The binder covers a largely helical surface of the retrovirus-related Pol polyprotein from transposon TNT 1-94 of Araneus ventricosus. At its center is a hydrophobic patch of methionine, alanine and leucine, bordered by charged and polar side chains and a loop. The binder is a 64-residue minibinder with two helices joined by a short loop.

Target sequence: MDAELKFCVDQFDGANFAVWARRIESTFVAKNLDKFLSKEADETKENEVSASKKAYALMLSFLSDKVLMSLSDENTCASIFPKLKSTYLRDGAVNQILIRKRLAMLKKKMEVSMQEHLNEVNGLVNQLKSCGVKISDMDIIAYILMSLPPEYDSTKSATENQPSEHVSLQFVISRLLDAEALLKDRRVSETKAPRSESSNDVAFSTNQRTVV

Starting binder sequence: GLTEEDRIEDALFTAELAFFALFVEYFRAQRPPDFLRFFEARYRRVAAEQERVRREQRARAARQ

Backbone model:
Amino acid sequence: MDAELKFCVDQFDGANFAVWARRIESTFVAKNLDKFLSKEADETKENEVSASKKAYALMLSFLSDKVLMSLSDENTCASIFPKLKSTYLRDGAVNQILIRKRLAMLKKKMEVSMQEHLNEVNGLVNQLKSCGVKISDMDIIAYILMSLPPEYDSTKSATENQPSEHVSLQFVISRLLDAEALLKDRRVSETKAPRSESSNDVAFSTNQRTVV
Amino acid sequence: GLTEEDRIEDALFTAELAFFALFVEYFRAQRPPDFLRFFEARYRRVAAEQERVRREQRARAARQ
Repeated sequence: MDAELKFCVDQFDGANFAVWARRIESTFVAKNLDKFLSKEADETKENEVSASKKAYALMLSFLSDKVLMSLSDENTCASIFPKLKSTYLRDGAVNQILIRKRLAMLKKKMEVSMQEHLNEVNGLVNQLKSCGVKISDMDIIAYILMSLPPEYDSTKSATENQPSEHVSLQFVISRLLDAEALLKDRRVSETKAPRSESSNDVAFSTNQRTVV
Repeated sequence: GLTEEDRIEDALFTAELAFFALFVEYFRAQRPPDFLRFFEARYRRVAAEQERVRREQRARAARQ
């Protein structure tokens, strides 16, 4: 048995339950123990009781200490596996809802650069995608626009009034980075000298592009 | 009856709908027709899918 079967199933540590559970189900099928993932042994059948105890011992070997500590009264696979499923499917849903709330509430702070803000939006979007959510560029554009403070209102209006086929995510990001650069340049010019001839205003430069 | 998995699925639809409602209200206030139409259509599609799933859940629960 041991020489014929080689299993590479990592211990479950709370992450990626769906992948881990699929490997566990396959492993238990290969060992003819899969019925004990959902059913208790018939206590009148000694062979079933023995197999159920083997299934339990095998299940424990695939759980990290952290996950084991979360189990208190569960002493069979049929009590453990459904509880893990219920717990970690629910935790995934809670996490998705929390990420959606963070995106809805995210606002660009004055002390944070536009690039840093866009990176935070992108990070939350990537977390949401890892939950299996399909997200379009239009969704990302909407999150970005909703998060911006009033000094970007003219840029937002210009973007929103373009035909939708001309509005790409890269276009929006480029316009916002340019807008930040122009706002910063105007503040520097106004504090040190009379308002300069606005080569920055006219030569809406792409030299301030970033990797986003 | 309805399972815990059914309730989780419904909660995810409800959360997604709450988000598209925020987009619709935001773009309605700004009056940009392309973005508003886009998110209104998304909201309608998600709401219809939620109702379809609810109908299937109720039918399955009734057969039990």

All structures and effects on binding described here, however believable, are computed and not measured. Each design is made from the current lead, the best binder so far, and compared with it. Replacements are always in the binder, and every residue numbered above 64 belongs to the target.

## Design 1: Phe38Leu

Phe38, in the binder's second helix, rests against target Met138. With Phe38Leu, the design ranks about the same as the starting binder, which remains the current lead. The leucine only grazes Met138, which suggests that the fuller contact of the aromatic ring contributes little.

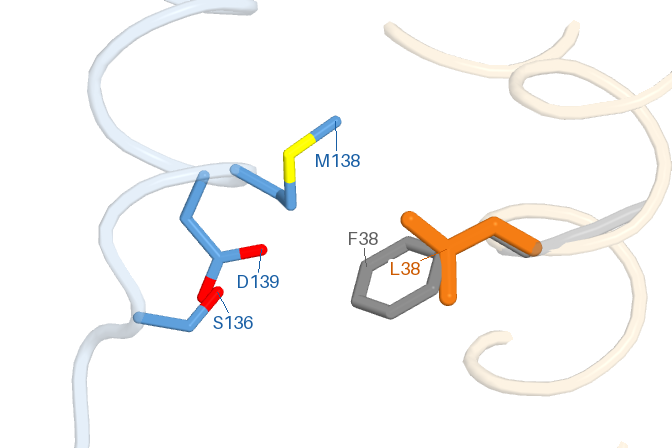
Phe38Leu near target Ser136, Met138 and Asp139, with the old side chain in gray, the new one in orange and target residues in blue. Each close-up shows one of several predicted models, with close polar atoms joined by dashes; only those that persist from model to model count as bonds in the text.

## Design 2: Phe38Pro

Phe38Pro exchanges the same ring, which lies on Met138, for a residue that often disturbs helices. The ranking is essentially unchanged, and the phenylalanine stays. Proline makes no lasting contact with the target, so this position appears peripheral to the interface.

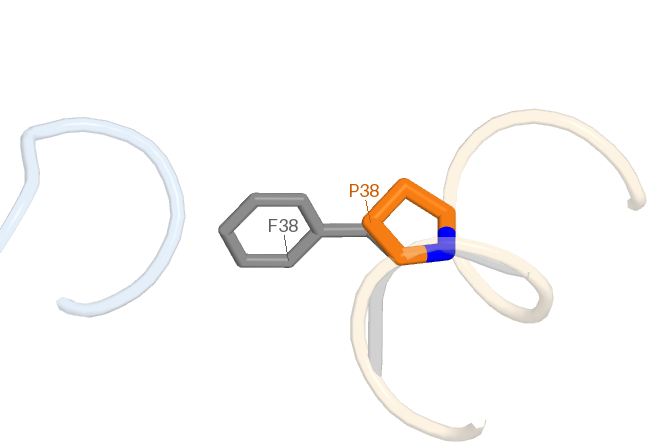
Phe38Pro, with the old binder laid onto the new pose and no target residue close enough to be drawn.

## Design 3: Phe19Gln + Arg42Lys

Phe19, in the first helix, lies against target Arg100, Lys101 and Ala104, while Arg42, in the second, forms a salt bridge with Asp139. Phe19Gln + Arg42Lys ranks far better and becomes the current lead.

Gln19 hydrogen-bonds to Arg100 and Tyr143, and Lys42 keeps the salt bridge while adding a hydrogen bond to Ser136. Elsewhere, binder Phe20 and Phe23 now touch Asp139, and Tyr26 hydrogen-bonds to Lys156. An amide, which both donates and accepts hydrogen bonds, plausibly suits the polar groups around position 19 better than a phenyl ring. The two replacements come together, however, so neither can take the credit alone.

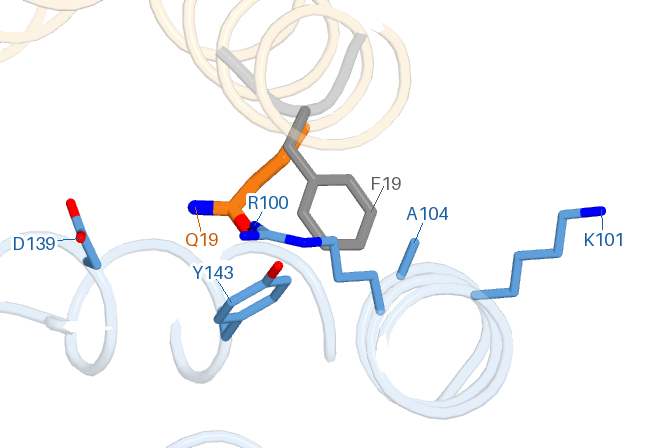
Phe19Gln with target Arg100, Lys101, Ala104, Asp139 and Tyr143.

## Design 4: Asp34Pro

Asp34, near the start of the second helix, hydrogen-bonds to both the backbone and the side chain of target Ser164. Asp34Pro ranks worse and is dropped. Proline leans on Gln162 and Pro163 in the target's loop, but it has neither a polar side chain nor a backbone NH. The lost hydrogen bonds probably outweigh this new contact.

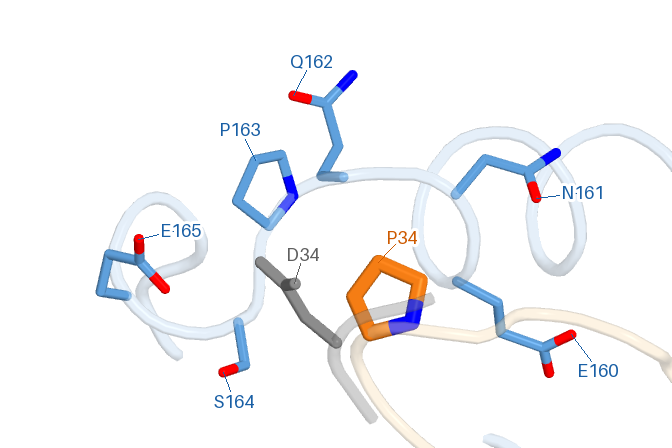
Asp34Pro beside the target segment from Glu160 to Glu165.

## Design 5: Asp34Arg

Asp34Arg puts a long, positive side chain in place of the aspartate bonded to Ser164. This design ranks better and takes over as the current lead. Arg34 hydrogen-bonds to the backbone of target Glu160 and Gln162 and lies along Pro163 and Ser164, although binder Phe35 loses contact with Ile141 and Val167. A hydrogen-bond donor may suit this stretch, with its backbone carbonyls and glutamates, better than a carboxylate does.

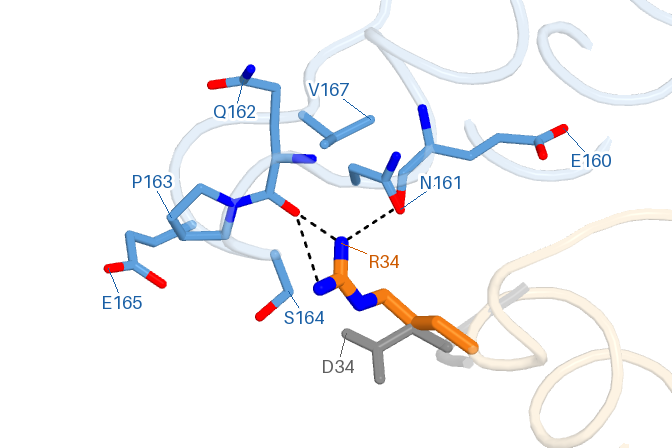
Asp34Arg with target Glu160 through Glu165 and Val167.

## Design 6: Phe27Ile

Phe27, late in the first helix, contacts target Ala142, Leu145 and Glu160. With Phe27Ile, the design ranks far worse and is set aside. Isoleucine has no stable contact with the target, and new links from binder Glu5 to Lys85 and from Arg34 to the Asn161 backbone do not compensate. The shorter, branched side chain apparently cannot reach the hydrophobic surface that the ring covers.

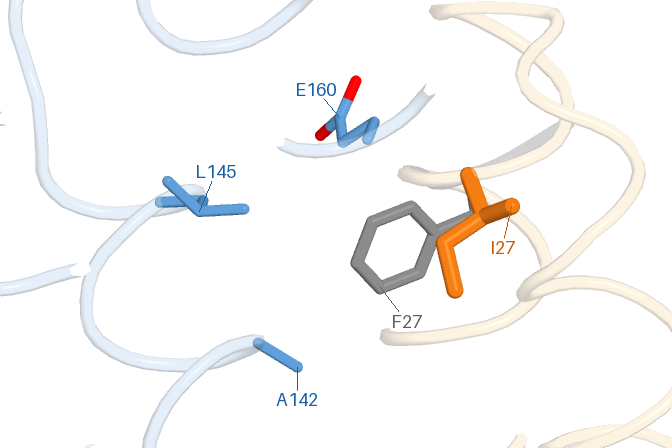
Phe27Ile with target Ala142, Leu145 and Glu160.

## Design 7: Phe23Ile + Phe27Ile

Phe23 sits against target Asp139, Ala142, Tyr143 and Met146, one helical turn from where Phe27 meets Ala142, Leu145 and Glu160. Replacing both with isoleucine ranks far worse than the current lead, so both rings stay.

Ile23 keeps its hydrophobic neighbors but loses Asp139, and Ile27 again fails to engage. Binder Phe20 also leaves Asp139, and Lys42 loses its bond to Ser136. Since Phe27Ile alone causes a large drop, the cost of Phe23Ile is unclear.

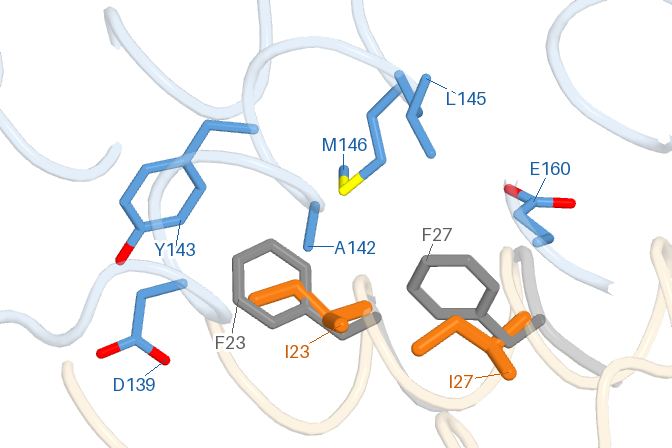
Phe23Ile + Phe27Ile with target Asp139, Ala142, Tyr143, Leu145, Met146 and Glu160.

## Design 8: Arg31Gly

Arg31, in the binder's loop, only brushes target Asn161. Arg31Gly makes no real difference to the ranking and is not kept. Glycine has no persistent target contact, and the arginine seems to have had little to lose.

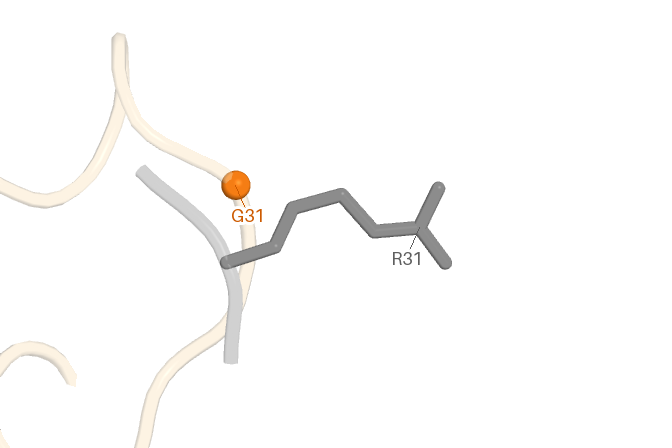
Arg31Gly, with no target residue near enough to be drawn.

## Design 9: Pro32Phe

Pro32, also in the loop, touches target Glu160. Pro32Phe ranks better, making this design the current lead. The ring spreads across Lys156, Ser157 and Glu160. Nearby, binder Arg34 leaves Pro163 and uses its own backbone to hydrogen-bond to Glu160, while Phe35 regains Ile141. Even charged side chains offer nonpolar carbon stems, and covering them probably helps, perhaps along with a reseating of the loop once the rigid proline is gone.

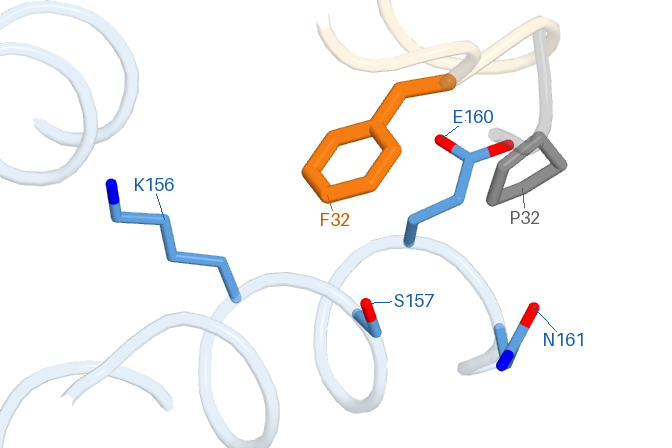
Pro32Phe with target Lys156, Ser157, Glu160 and Asn161.

## Design 10: Phe20His + Leu22Trp

In the first helix, Phe20 touches target Asp139, and Leu22 touches Ala104 and Met146. Phe20His + Leu22Trp ranks about level with the current lead and is not carried forward. His20 only skims Asp139, while Trp22 lies on Arg100, Lys101 and Ala104. Binder Gln19 gains a hydrogen bond to Asp139, but Glu16 loses Arg100. The gains and losses may simply cancel.

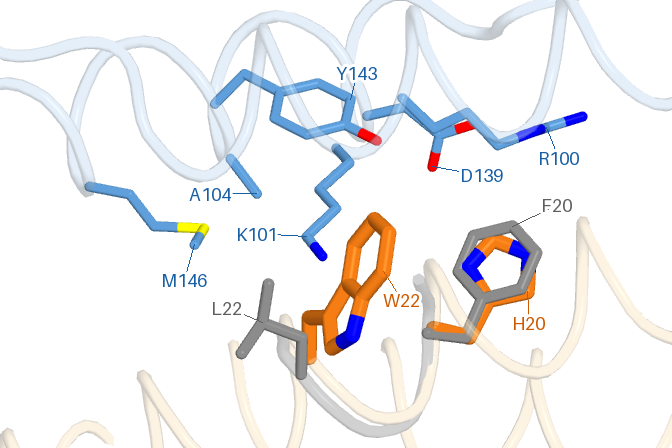
Phe20His + Leu22Trp with target Arg100, Lys101, Ala104, Asp139, Tyr143 and Met146.

## Design 11: Arg34Tyr

Arg34 now hydrogen-bonds to the backbone of target Asn161 and Gln162 and, through its own backbone, to Glu160. After Arg34Tyr the ranking hardly moves, and arginine is retained. Tyrosine keeps the main-chain bond to Glu160 and rests on Ser164. A positive charge therefore seems unnecessary here. What may matter more is avoiding an acidic side chain while preserving hydrogen bonding.

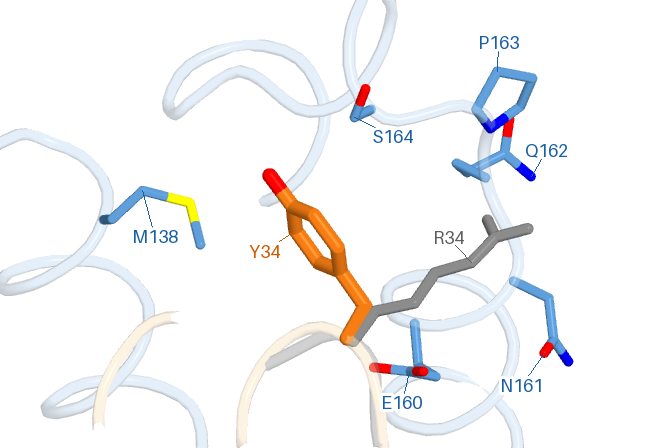
Arg34Tyr with target Met138 and Glu160 through Ser164.

## Design 12: Phe27Leu + Phe39Gly

Phe27 covers target Ala142 and Leu145, and Phe39, from the second helix, covers Met138, Asp139 and Ala142. Phe27Leu + Phe39Gly ranks far worse and is discarded. Neither new residue holds a contact with the target. Binder Phe23 also loses Asp139 and Tyr143, and Lys42 loses Ser136. Removing two rings likely hollows out the hydrophobic center, and glycine may loosen the helix, but the share of each replacement is unknown.

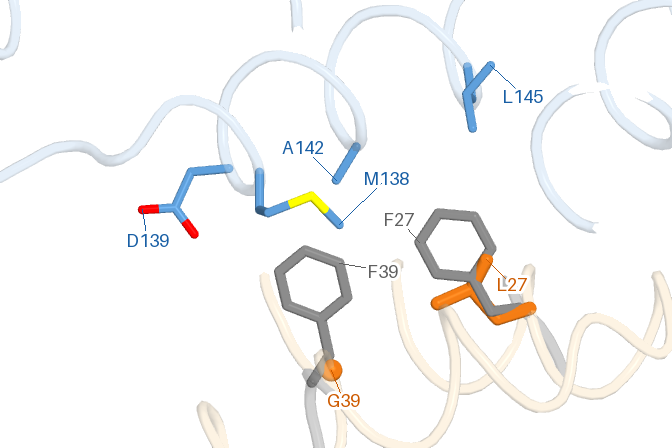
Phe27Leu + Phe39Gly with target Met138, Asp139, Ala142 and Leu145.

## Design 13: Phe38Leu

Phe38Leu is now made in the current lead, where the ring still meets target Met138. The two designs rank about equally, and Phe38 stays. This time leucine maintains the contact with Met138, so an aliphatic side chain appears to serve as well as an aromatic one.

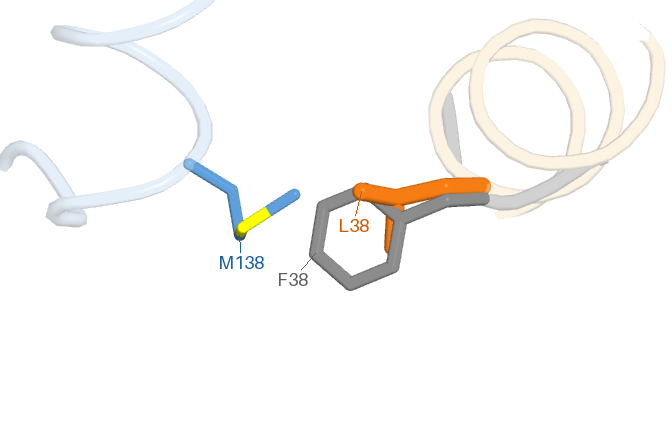
Phe38Leu beside target Met138.

## Design 14: Phe23Tyr + Phe32Trp

Phe23Tyr + Phe32Trp enlarges two rings, the first lying on target Asp139, Ala142, Tyr143 and Met146, and the second on Lys156, Ser157 and Glu160. The pair ranks worse and is not adopted.

Trp32 keeps the same partners, whereas Tyr23 retains only Tyr143 and Met146. Binder Tyr26 and Phe35 no longer rest on Leu145, and Phe20 leaves Asp139. The added hydroxyl may fit poorly in the crowded center and displace its neighbors, though a cost from tryptophan cannot be excluded.

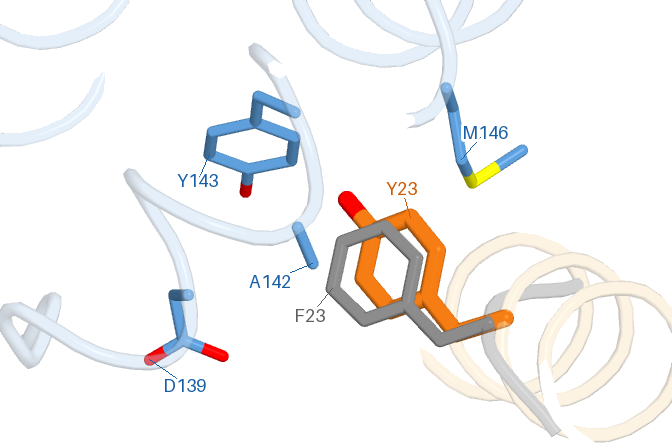
Phe23Tyr with target Asp139, Ala142, Tyr143 and Met146.

## Design 15: Ala15Leu + Glu16Ile

In the first helix, Ala15 is in marginal contact with target Ile97 and Arg100, and Glu16 lies against Arg100. Ala15Leu + Glu16Ile ranks much the same, leaving the current lead in place. Leu15 settles against Gln96, Ile97 and Arg100, but Ile16 scarcely reaches the target and binder Leu12 loses Gln96. Contact seems to be redistributed with no net gain.

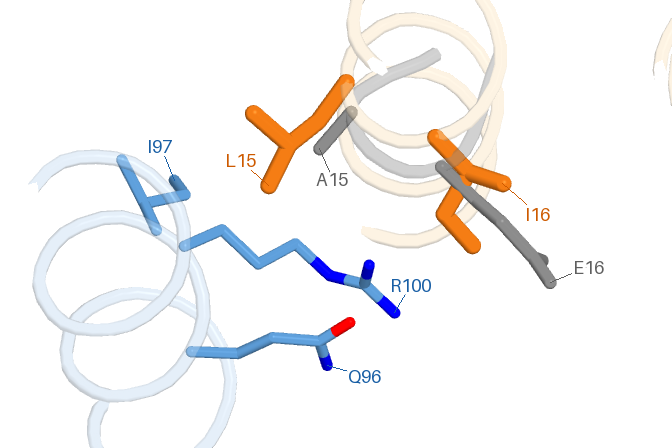
Ala15Leu + Glu16Ile with target Gln96, Ile97 and Arg100.

## Design 16: Lys42Thr

Lys42 has a salt bridge to target Asp139 and a hydrogen bond to Ser136. Lys42Thr leaves the ranking about where it is, and lysine is kept. Threonine makes neither interaction, so both appear dispensable, perhaps because water competes for them. This hints, without proving it, that Phe19Gln supplies most of the gain in design 3.

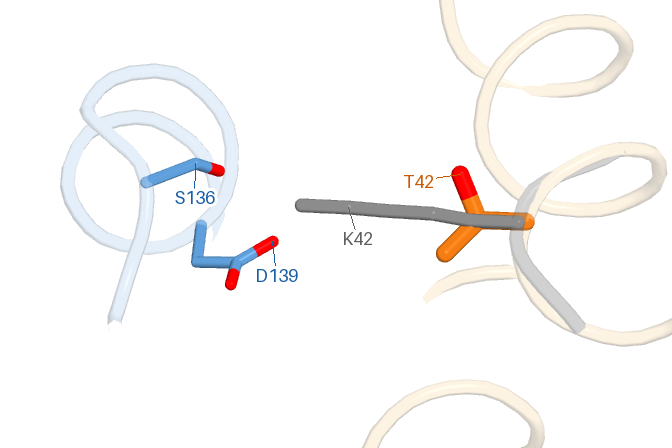
Lys42Thr with target Ser136 and Asp139.

## Design 17: Glu5Asp + Leu22Gln

Glu5, early in the first helix, touches target Lys85 and Leu89, while Leu22 contacts Ala104 and Met146. Glu5Asp + Leu22Gln ranks on a par with the current lead, which stands. Asp5 gives up Leu89 but forms a salt bridge with Lys85, and Gln22 keeps only Met146. Both positions seem tolerant, although opposing effects could be hidden in the pair.

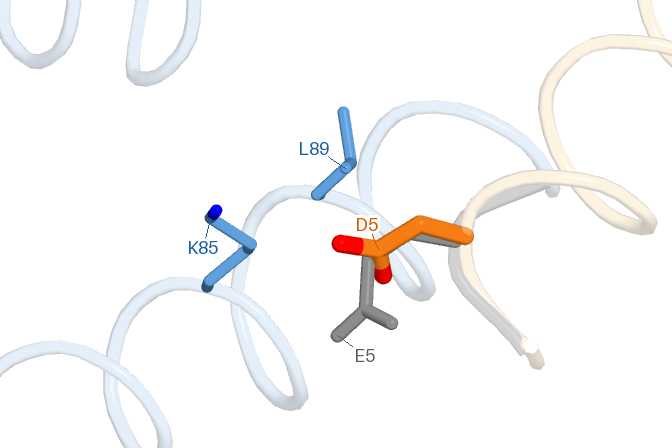
Glu5Asp with target Lys85 and Leu89.

## Design 18: Phe27Arg

Phe27Arg places a long, charged side chain where the ring meets target Ala142 and Leu145. It ranks far worse and is dropped. Arginine reaches Leu145 but not Ala142, and binder Phe20 loses Asp139. Length alone is apparently not enough: this site seems to need a broad nonpolar face, and partly burying a charge is probably costly.

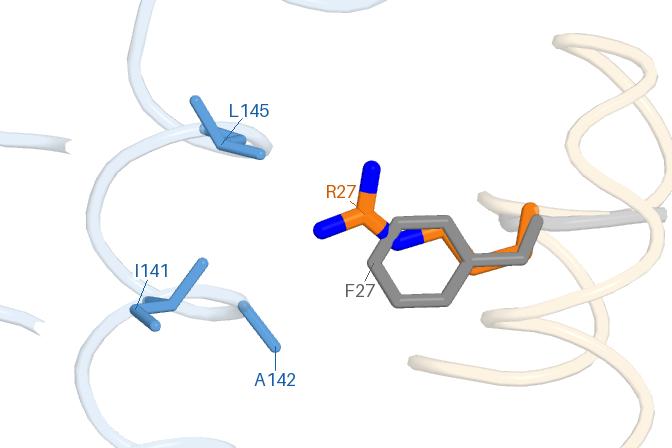
Phe27Arg with target Ile141, Ala142 and Leu145.

## What the predictions favor

The best binder overall is design 9, which carries Phe19Gln + Pro32Phe + Asp34Arg + Arg42Lys. It ranks far better than the starting binder, and its interface is predicted with confidence.

Final binder sequence: GLTEEDRIEDALFTAELAQFALFVEYFRAQRFPRFLRFFEAKYRRVAAEQERVRREQRARAARQ

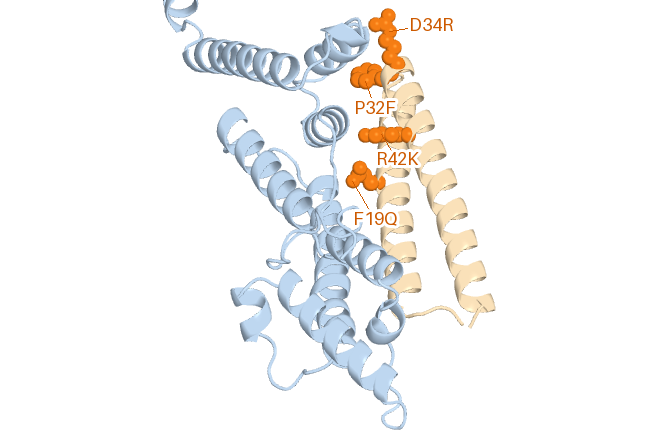
The whole final complex, with the target in pale blue, the binder in pale orange and the side chains that differ from the start as orange spheres.

The predictions favor an aromatic core, with binder Phe23, Tyr26, Phe27, Phe35 and Phe39 covering the target around Met138, Ala142, Leu145 and Met146. The evidence is firmest for phenylalanine at 27. Phe23 and Phe39 are replaced only alongside other residues, and the roles of Tyr26 and Phe35 are inferred from contacts alone.

Around this core, modelled binding is best with glutamine at 19 (introduced together with Lys42) bonding to target Arg100 and Tyr143, and with phenylalanine at 32 lying over Lys156, Ser157 and Glu160. Position 34 appears to want a non-acidic residue that can hydrogen-bond around Glu160, with arginine and tyrosine about equal. Positions 31, 38 and 42 tolerate the single replacements tried, as do 5, 15, 16, 20 and 22 in pairs.

The changes to avoid, because they are expected to weaken binding, are isoleucine or arginine at 27, proline or a return to aspartate at 34, removing the rings at 27 and 39 together, and enlarging those at 23 and 32 together.